# Edits to a minibinder against a CopC domain-containing protein

The target is a CopC domain-containing protein.

Target sequence: MKTTACTLALLSCLLFDGSAWAHAHLQAEAPAAGGTVGTAPAALSLTFSEGLEIKLSGVTLKGSDGKAVSTGAPSLSPSDDKVMMVPITGQLGAGIYTVEWHALAKDGHTTHGTYQFTVGH

Starting binder sequence: PFSLSGFSEDNLEIFRILIGKRRGRPIAEENLDEVAADMAEIFEEAGSDDEEAVLEYALREFRKDVGAPSMTFSDDVKEAIRRAFRAYRAAQ

Backbone model:
């Protein structure tokens, strides 16, 4: 079975310079981007398209006032090195929160991004 | 330039990853001399005896090397870099 990085499916992998590089793209998160949760979550969960170097990956969680909310050290799910788990140790009142994330994939490439979620009404 | 003996395997792995990004190629586990040489260059370029100033310079360089201008570093990684600078300074 030949493997043109079958990312060729929707991602046109054929157009890369024959490089097998891949970037860790955020695929899913909890709380969801743009979503609202009724109670403060105990942790953030971020799922990426490939495995992470966790010691050089992480998040910053900020409230609407721009101040950081305390979080614990990022870790990988025990069964999935694509899932970053970040405990929330600070208090989350009702409001809009911004997650700024950065990821170093095991293939050596870095990505970053932001998303928001809302706690309560 | 200086010795990385006495650092934990986890810290050495982090240093190898960061220097590998700086050089554009992975650094093998046995090639710690390459890691020490490049870290010494960073510390010399920082040009300061202030450990916190050197740390901030090194973090900016590593963000540039990794291509992630907003990258944060855990306190453990920051302390490992400080300790490396202290070892570098002691060897001068």
């Amino acid at each position: 079975m030949k493997t043109t990085a079958c990312t060729l499916a929707l991602l046109s992998c054929l157009l890369f310079d024959g490089s097998a590089w891949a970037h860790a793209h955020l695929q899913a998160e909890a709380p969801a981007a743009g979503g609202t949760v009724g109670t403060a979550p105990a942790a953030l969960s971020l799922t990426f398209s490939e495995g992470l170097e966790i010691k050089l990956s992480g998040v910053t969680l900020k409230g609407s006032d721009g101040k950081a909310v305390s979080t614990g050290a990022p870790s990988l799910s025990p069964s999935d090195d694509k899932v970053m788990m970040v405990p929330i140790t600070g208090q989350l009142g009702a409001g809009i929160y911004t997650v700024e994330w950065h990821a170093l994939a095991k293939d050596g490439h870095t990505t970053h991004g932001t998303y928001q979620f809302t706690v309560g009404h | 330039p200086f010795s990385l003996s006495g650092f934990s395997e986890d810290n050495l792995e982090i240093f190898r990853i960061l220097i590998g990004k700086r050089r554009g190629r992975p650094i093998a586990e046995e090639n710690l001399d390459e890691v020490a040489a490049d870290m010494a260059e960073i510390f010399e370029e920082a040009g300061s005896d202030d450990e916190e100033a050197v740390l901030e310079y090194a973090l900016r360089e590593f963000r540039k090397d990794v291509g992630a201008p907003s990258m944060t570093f855990s306190d453990d990684v920051k302390e490992a870099i400080r300790r490396a600078f202290r070892a570098y300074r002691a060897a001068q």

All structures and changes in binding reported here are computed predictions, not laboratory measurements.

## Helix 1 and the loop after helix 3

The first mutant carries L18→F in helix 1 of the binder. The starting design, which is the initial reference, has no reliable placement on the target, so L18 has no assignable contacts. In the prediction, the mutant looks like a worse binder than the reference and is dropped. It cannot be placed reliably either, so contacts do not explain the decline.

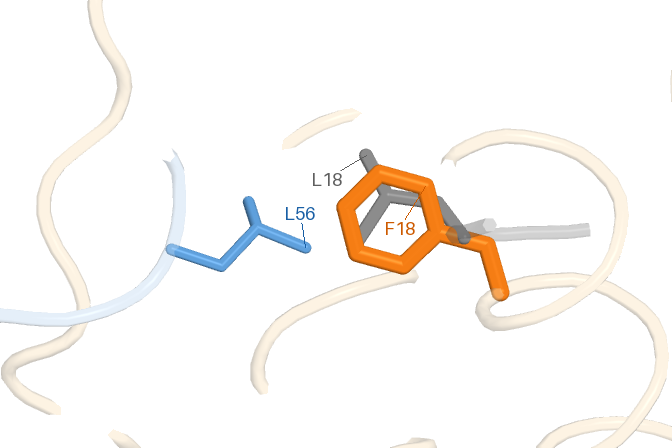
Binder edit L18→F near target L56, with the old side chain in gray, the new one in orange and the target in blue. Here and below, any dashes link polar atoms that lie close in one sampled model; the text counts only contacts that most of the models share.

T72→S removes a methyl group in the binder loop between helices 3 and 4, where T72 likewise has no defined partner. The predicted affinity roughly equals that of the reference, and threonine stays. The binding mode remains unresolved, so this says little about what the position needs.

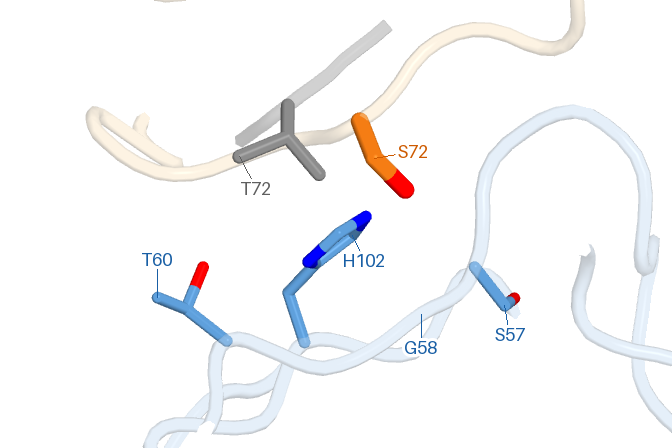
Binder edit T72→S with target S57, G58, T60 and H102.

A68→I enlarges an alanine in the same loop, again with no contacts to start from. Modelled binding after this edit is far better than that of the reference, and the mutant takes its place. The binder now adopts a defined position, with I68 against target H102 and H112. The larger nonpolar side chain probably covers histidine ring surface that alanine cannot reach, giving the loop an anchor.

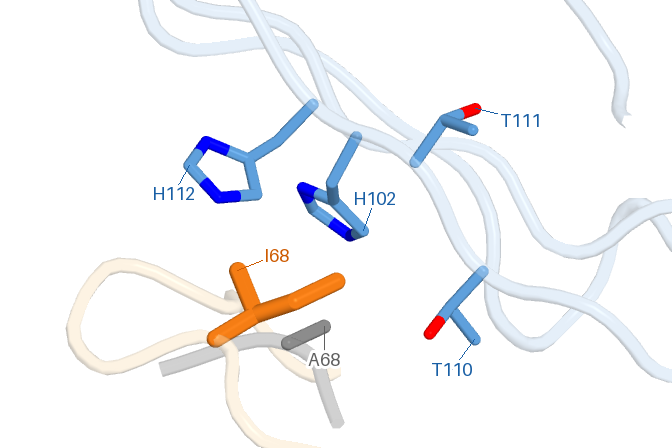
Binder edit A68→I with target H102, T110, T111 and H112.

## Contacts around target E53, K55 and T110

E13→R/V66→F alters binder helices 1 and 3. E13 lies close to the similarly charged target E53, and V66 rests on target T110. For this binder, the pair is predicted to help binding, and both edits enter the reference. R13 forms a salt bridge with E53, while F66 stays on T110. Elsewhere, binder S74 gains a backbone-to-backbone hydrogen bond with target K55, and binder K21 loses its hydrogen bond to the backbone of target G108. Turning repulsion into attraction is a plausible source of the gain, but its share cannot be separated from that of F66.

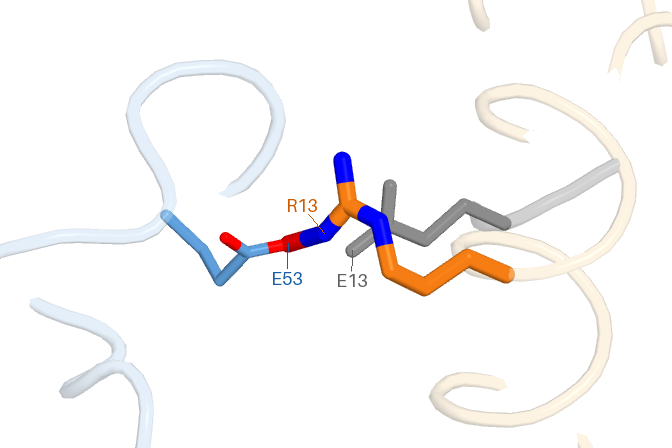
Binder edit E13→R beside target E53.

The next mutant is D10→W/F66→S/I68→S/M71→T. In the reference, binder D10 forms a salt bridge with target K55, F66 contacts T110, I68 lies against H102 and H112, and M71 meets L56 and H102. With these edits, the design is expected to be a far poorer binder than the reference, which stands. The mutant has no dependable docked position. Losing a charge pair together with much nonpolar surface probably removes too much support, although no single edit can be blamed.

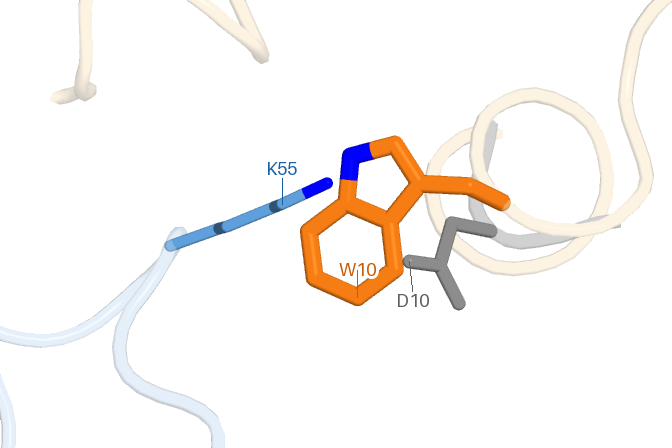
Binder edit D10→W near target K55, with the mutant laid onto the earlier design's pose.

G67→R/I68→L changes neighboring loop residues of the binder. G67 only grazes target H112, whereas I68 sits against H102 and H112. As modelled, the variant looks like neither a better nor a worse binder than the reference, and it is not retained. R67 finds no lasting partner, and L68 contacts target H102, T110 and H112. Leucine seems to supply much the same nonpolar bulk as isoleucine.

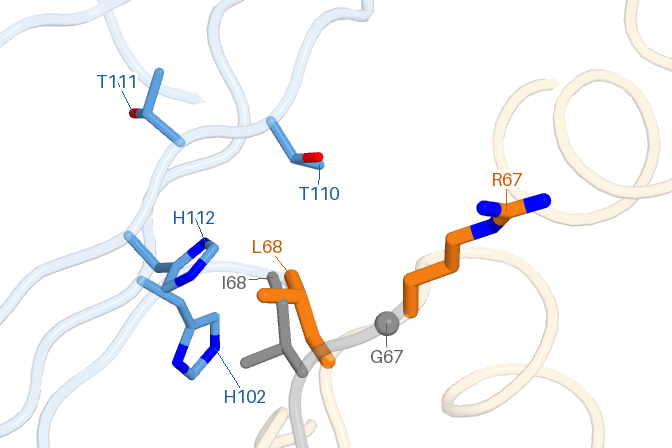
Binder edits G67→R/I68→L with target H102, T110, T111 and H112.

I14→E/I68→T/M71→H/F73→Y makes a group of binder side chains more polar. I14 lies against target K55 and L56, I68 against H102 and H112, M71 against L56 and H102, and F73 against L56. The computed affinity trails that of the reference by a wide margin, and the edits are discarded. No clear binding mode survives. The likely reading is that the patch around target L56 and H102 needs nonpolar cover, since burying polar groups costs them their contact with water.

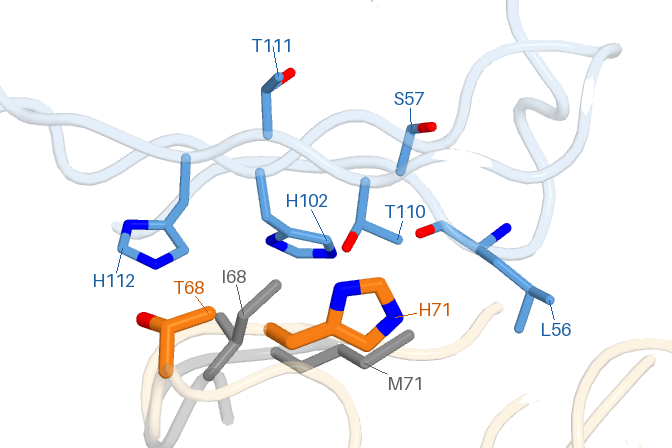
Binder edits I68→T/M71→H, with the mutant laid onto the earlier design's pose, near target L56, H102, T110 and H112.

## The loop along the target strands, and outlying positions

D38→P/R60→D/S70→N/T72→I spans several parts of the binder. D38 in helix 2 and R60 in helix 3 make no persistent target contact. In the loop, S70 brushes target T60, E100 and H102, and the backbone of T72 hydrogen bonds to H102. For this binder, the combination helps predicted binding and becomes the reference.

N70 now hydrogen bonds to target E100, and I72 keeps the backbone bond while adding contact with the target strand at G58 and V59. Binder I68 trades target H112 for T110. The loop edits are the more likely contributors, since an amide can donate a hydrogen bond to glutamate and a glycine leaves room for a side chain to lie on the strand. This mutant isolates none of the edits, however.

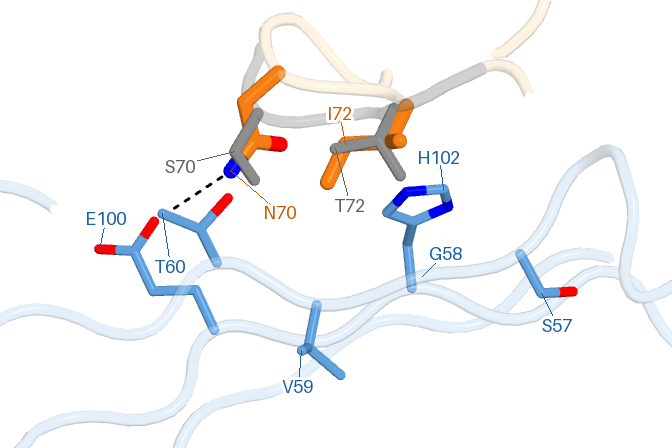
Binder edits S70→N/T72→I with target G58, V59, T60, E100 and H102.

R13→K/E56→D/N70→D/I72→Q follows. Binder R13 pairs with target E53, N70 bonds to E100, and I72 covers G58 and V59, while binder E56 in helix 3 has no regular partner. The prediction is of a poorer binder than the reference, so the edits are dropped. K13 keeps the salt bridge but lies near the positive target K106, and D70 places a negative charge beside E100. Q72 hydrogen bonds to target T60 and the V59 backbone, and rests on H102 with its own backbone bond intact. Charge repulsion and lost nonpolar contact may outweigh the added hydrogen bonds.

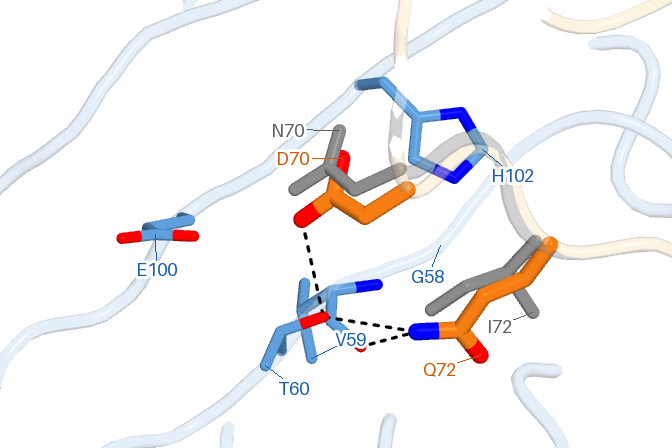
Binder edits N70→D/I72→Q with target G58, V59, T60, E100 and H102.

I17→N/I72→S replaces two binder isoleucines with small polar residues. I17 in helix 1 leans on target E53, and I72 lies over G58 and V59. The variant looks like a far worse binder than the reference in the prediction and is set aside. It no longer settles into a trustworthy position, possibly because helix 1 and the loop lose nonpolar contact at the same time.

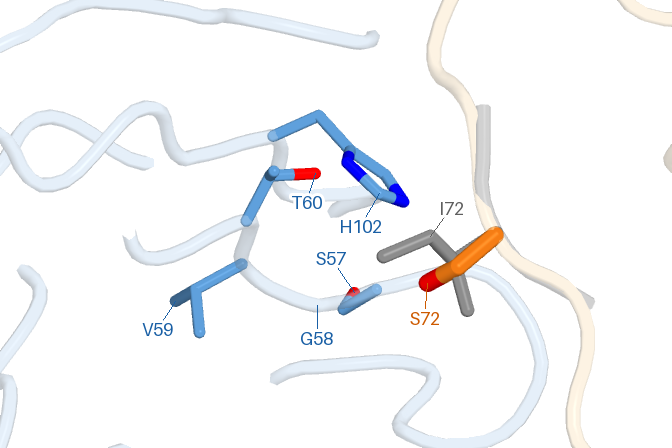
Binder edit I72→S with target S57, G58, V59, T60 and H102.

S5→E adds a charge in the loop near the binder's N terminus, where serine has no consistent contact with the target. The expected affinity is about equal to that of the reference, which keeps S5. The glutamate also finds no steady partner, so the position probably lies too far from the interface to matter.

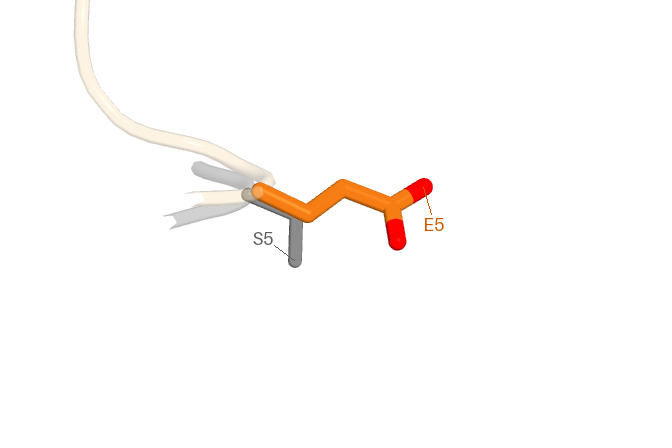
Binder edit S5→E, with no target residue close enough to be drawn.

I14→T/I72→E alters the binder residue that lies on target K55 and L56 along with the one that covers G58 and V59. Predicted binding after these edits is far worse than that of the reference, and neither is kept. T14 touches L56 but no longer K55, and binder I17 gains contact with L56. E72 retains the backbone bond to target H102, but its side chain rests on that histidine instead of G58 and V59. Reduced nonpolar contact at both sites, perhaps with a cost for partly burying the glutamate, could explain the drop.

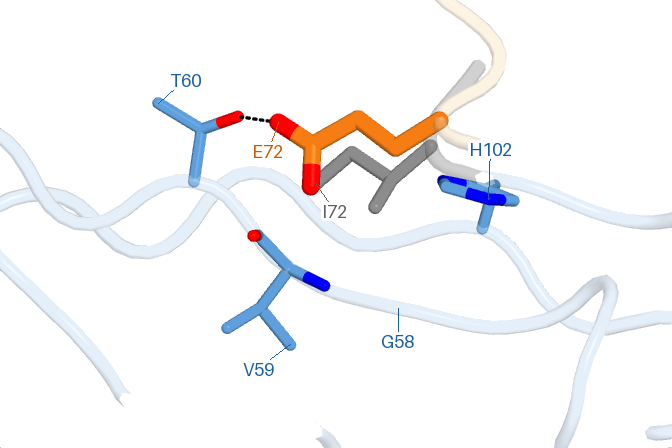
Binder edit I72→E with target G58, V59, T60 and H102.

G67→H puts a ring on a binder loop position that has no stable target contact in the current reference. For this binder, the edit is computed to be binding-neutral, and glycine remains. H67 does not engage the target either. Together with the earlier arginine, this suggests that position 67 tolerates large side chains without making use of them.

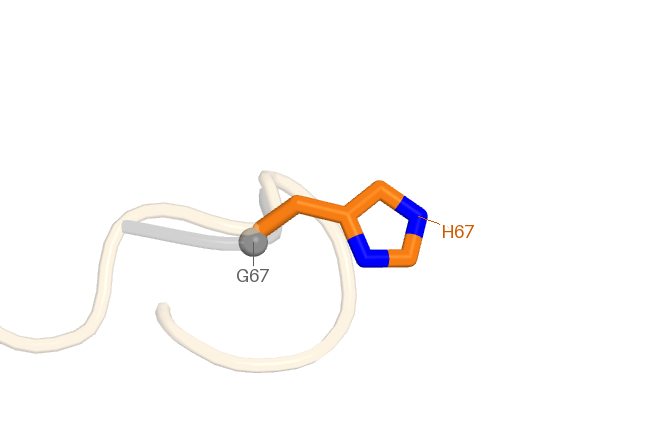
Binder edit G67→H, with no target residue within drawing range.

I72→A shortens the binder side chain that lies on target G58 and V59. With this single edit, the design is predicted to be a poorer binder than the reference, so isoleucine stays. A72 preserves the backbone hydrogen bond to target H102 but loses the contact with G58 and V59. Because nothing else is edited, this is the clearest evidence that the isoleucine side chain contributes in its own right, probably by covering the strand.

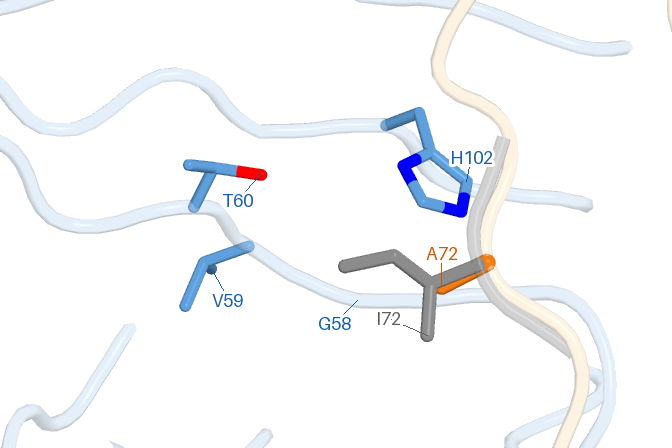
Binder edit I72→A with target G58, V59, T60 and H102.

## The surface from target K55 to T110

In F66→H/S74→R, the original binder F66 contacts target T110, and S74 both touches K55 and shares a backbone-to-backbone hydrogen bond with it. The modelled variant looks like a much worse binder than the reference and is not carried forward. H66 still meets T110. R74 still touches K55 but loses the backbone pairing, bonding instead to the backbone of target P74. Binder F73 leaves target L56, while I14 gains contact with E53 and I17 with L56. The loop appears to be seated less well, although the more polar ring at position 66 may also contribute.

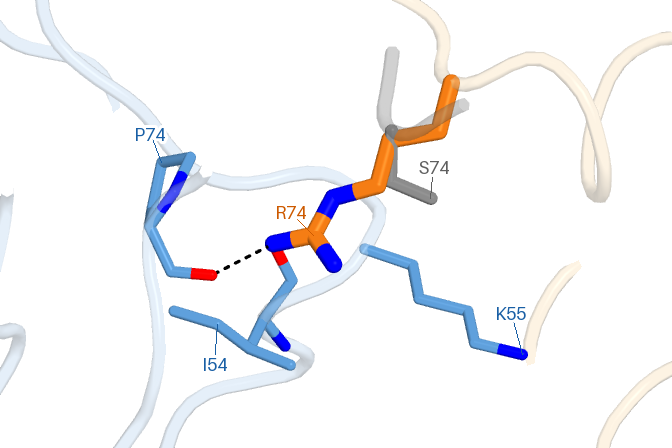
Binder edit S74→R with target I54, K55 and P74.

I68→T/I72→F/S74→Q/V77→Q runs from the binder loop into helix 4. Beforehand, I68 contacts target H102 and T110, I72 covers G58 and V59, and S74 and V77 both meet K55. The affinity predicted for this combination falls far behind that of the reference, which is unchanged. T68 keeps only H102, and F72 lies on target S57, G58 and P74 with its backbone bond intact. Q74 stays against K55 but swaps the backbone pairing for a bond to the target P74 backbone, and Q77 only skims K55.

Binder I14 also loses K55, and N70 loses its bond to target E100. The cost is probably spread over several sites. As with arginine, a longer residue at position 74 coincides with loss of the backbone pairing.

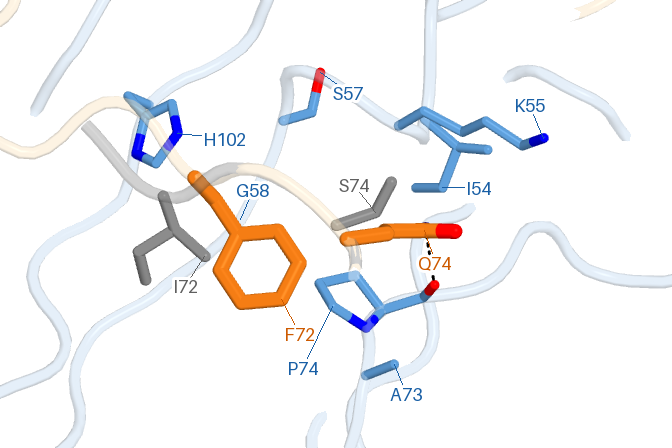
Binder edits I72→F/S74→Q with target K55, S57, G58, P74 and H102.

I17→Y/I72→V enlarges the binder residue resting on target E53 and trims the one over G58 and V59. Computed binding after the edits is worse than that of the reference, and both isoleucines are retained. Y17 spreads across target E53, L56, L104, K106 and G108 and hydrogen bonds to the K106 backbone. V72 keeps its backbone bond but touches H102 instead of G58 and V59. Binder I14 gains target E53, I68 loses T110, and R13 comes near the like-charged K55. The broad tyrosine contact apparently fails to offset these losses, and it may itself shift the binder.

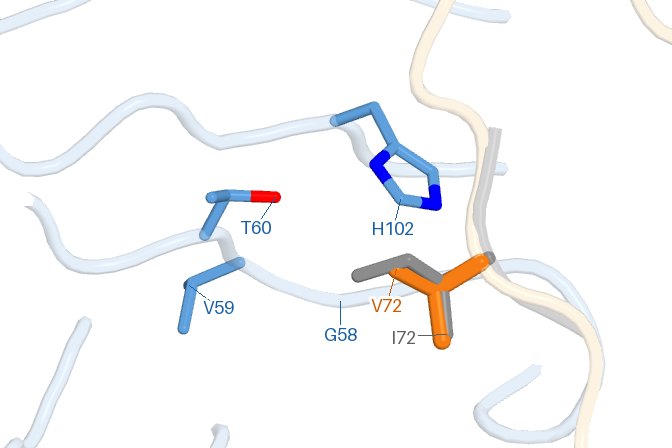
Binder edit I72→V with target G58, V59, T60 and H102.

I14→T/I68→D/N70→D/I72→E makes the binder loop strongly acidic and shrinks a helix 1 side chain. In the reference, I14 contacts target K55 and L56, I68 contacts H102 and T110, N70 bonds to E100, and I72 covers G58 and V59. The result is expected to be a far poorer binder than the reference and is discarded.

T14 retains only L56. D68 touches T110 and hydrogen bonds to it and to target H112, D70 merely brushes H112, and E72 rests on H102 with its backbone bond preserved. Binder S74 loses both its backbone pairing and its packing with target K55, and D76 also loses packing there, although binder D10 gains contact with K55 and I17 with L56. The new polar bonds seem a poor substitute for the nonpolar contacts that seat the loop.

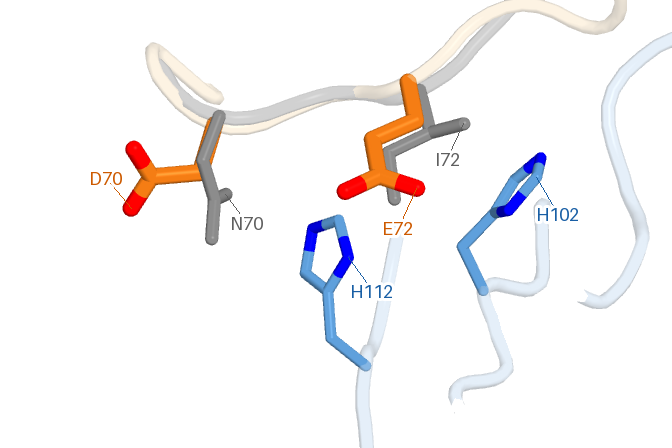
Binder edits N70→D/I72→E near target H102 and H112, with the old binder laid onto the new pose.

## The interface as a whole

The best design carries E13→R/D38→P/R60→D/V66→F/A68→I/S70→N/T72→I. It is predicted to bind far better than the starting design, and its interface is modelled with confidence.

Final binder sequence: PFSLSGFSEDNLRIFRILIGKRRGRPIAEENLDEVAAPMAEIFEEAGSDDEEAVLEYALDEFRKDFGIPNMIFSDDVKEAIRRAFRAYRAAQ

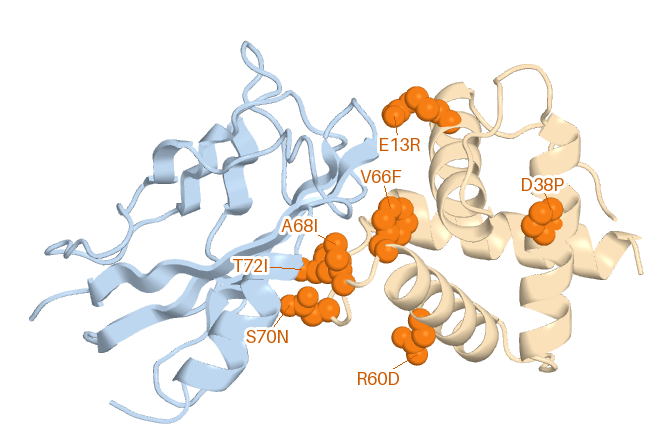
The final complex, with the target in pale blue, the binder in pale orange and side chains that differ from the start as orange spheres.

The predictions favor a binder that lays nonpolar side chains over target L56, H102 and the neighboring strand surface. The firmest evidence concerns binder positions 68 and 72, where single edits show isoleucine outperforming alanine. Position 68 needs aliphatic bulk against target H102 and T110, and leucine appears to serve as well. Position 72 does best with isoleucine over target G58 and V59 and its backbone bonded to H102. Binder I14, L18, M71 and F73 surround target L56, while I17 rests on E53, F66 on T110 and V77 on K55. Support for keeping these nonpolar comes from the modelled contacts and from combined edits.

Around this core, the favored design matches the target's polar groups. Binder R13 offers a positive charge to target E53, D10 and D76 offer negative charges to K55, and the neutral N70 hydrogen bonds to E100. The small S74 pairs its backbone with that of K55. Binder positions 5 and 67 appear tolerant, and P38 and D60 are carried along without evidence of a benefit of their own.

The predictions disfavor small or polar replacements for the nonpolar contacts, as well as combinations that put an acid beside target E100 or a long side chain at binder position 74. Extra hydrogen bonds or a wider footprint bring no predicted gain in mutants that also give up the loop's contacts with the target strands or its backbone pairing with K55.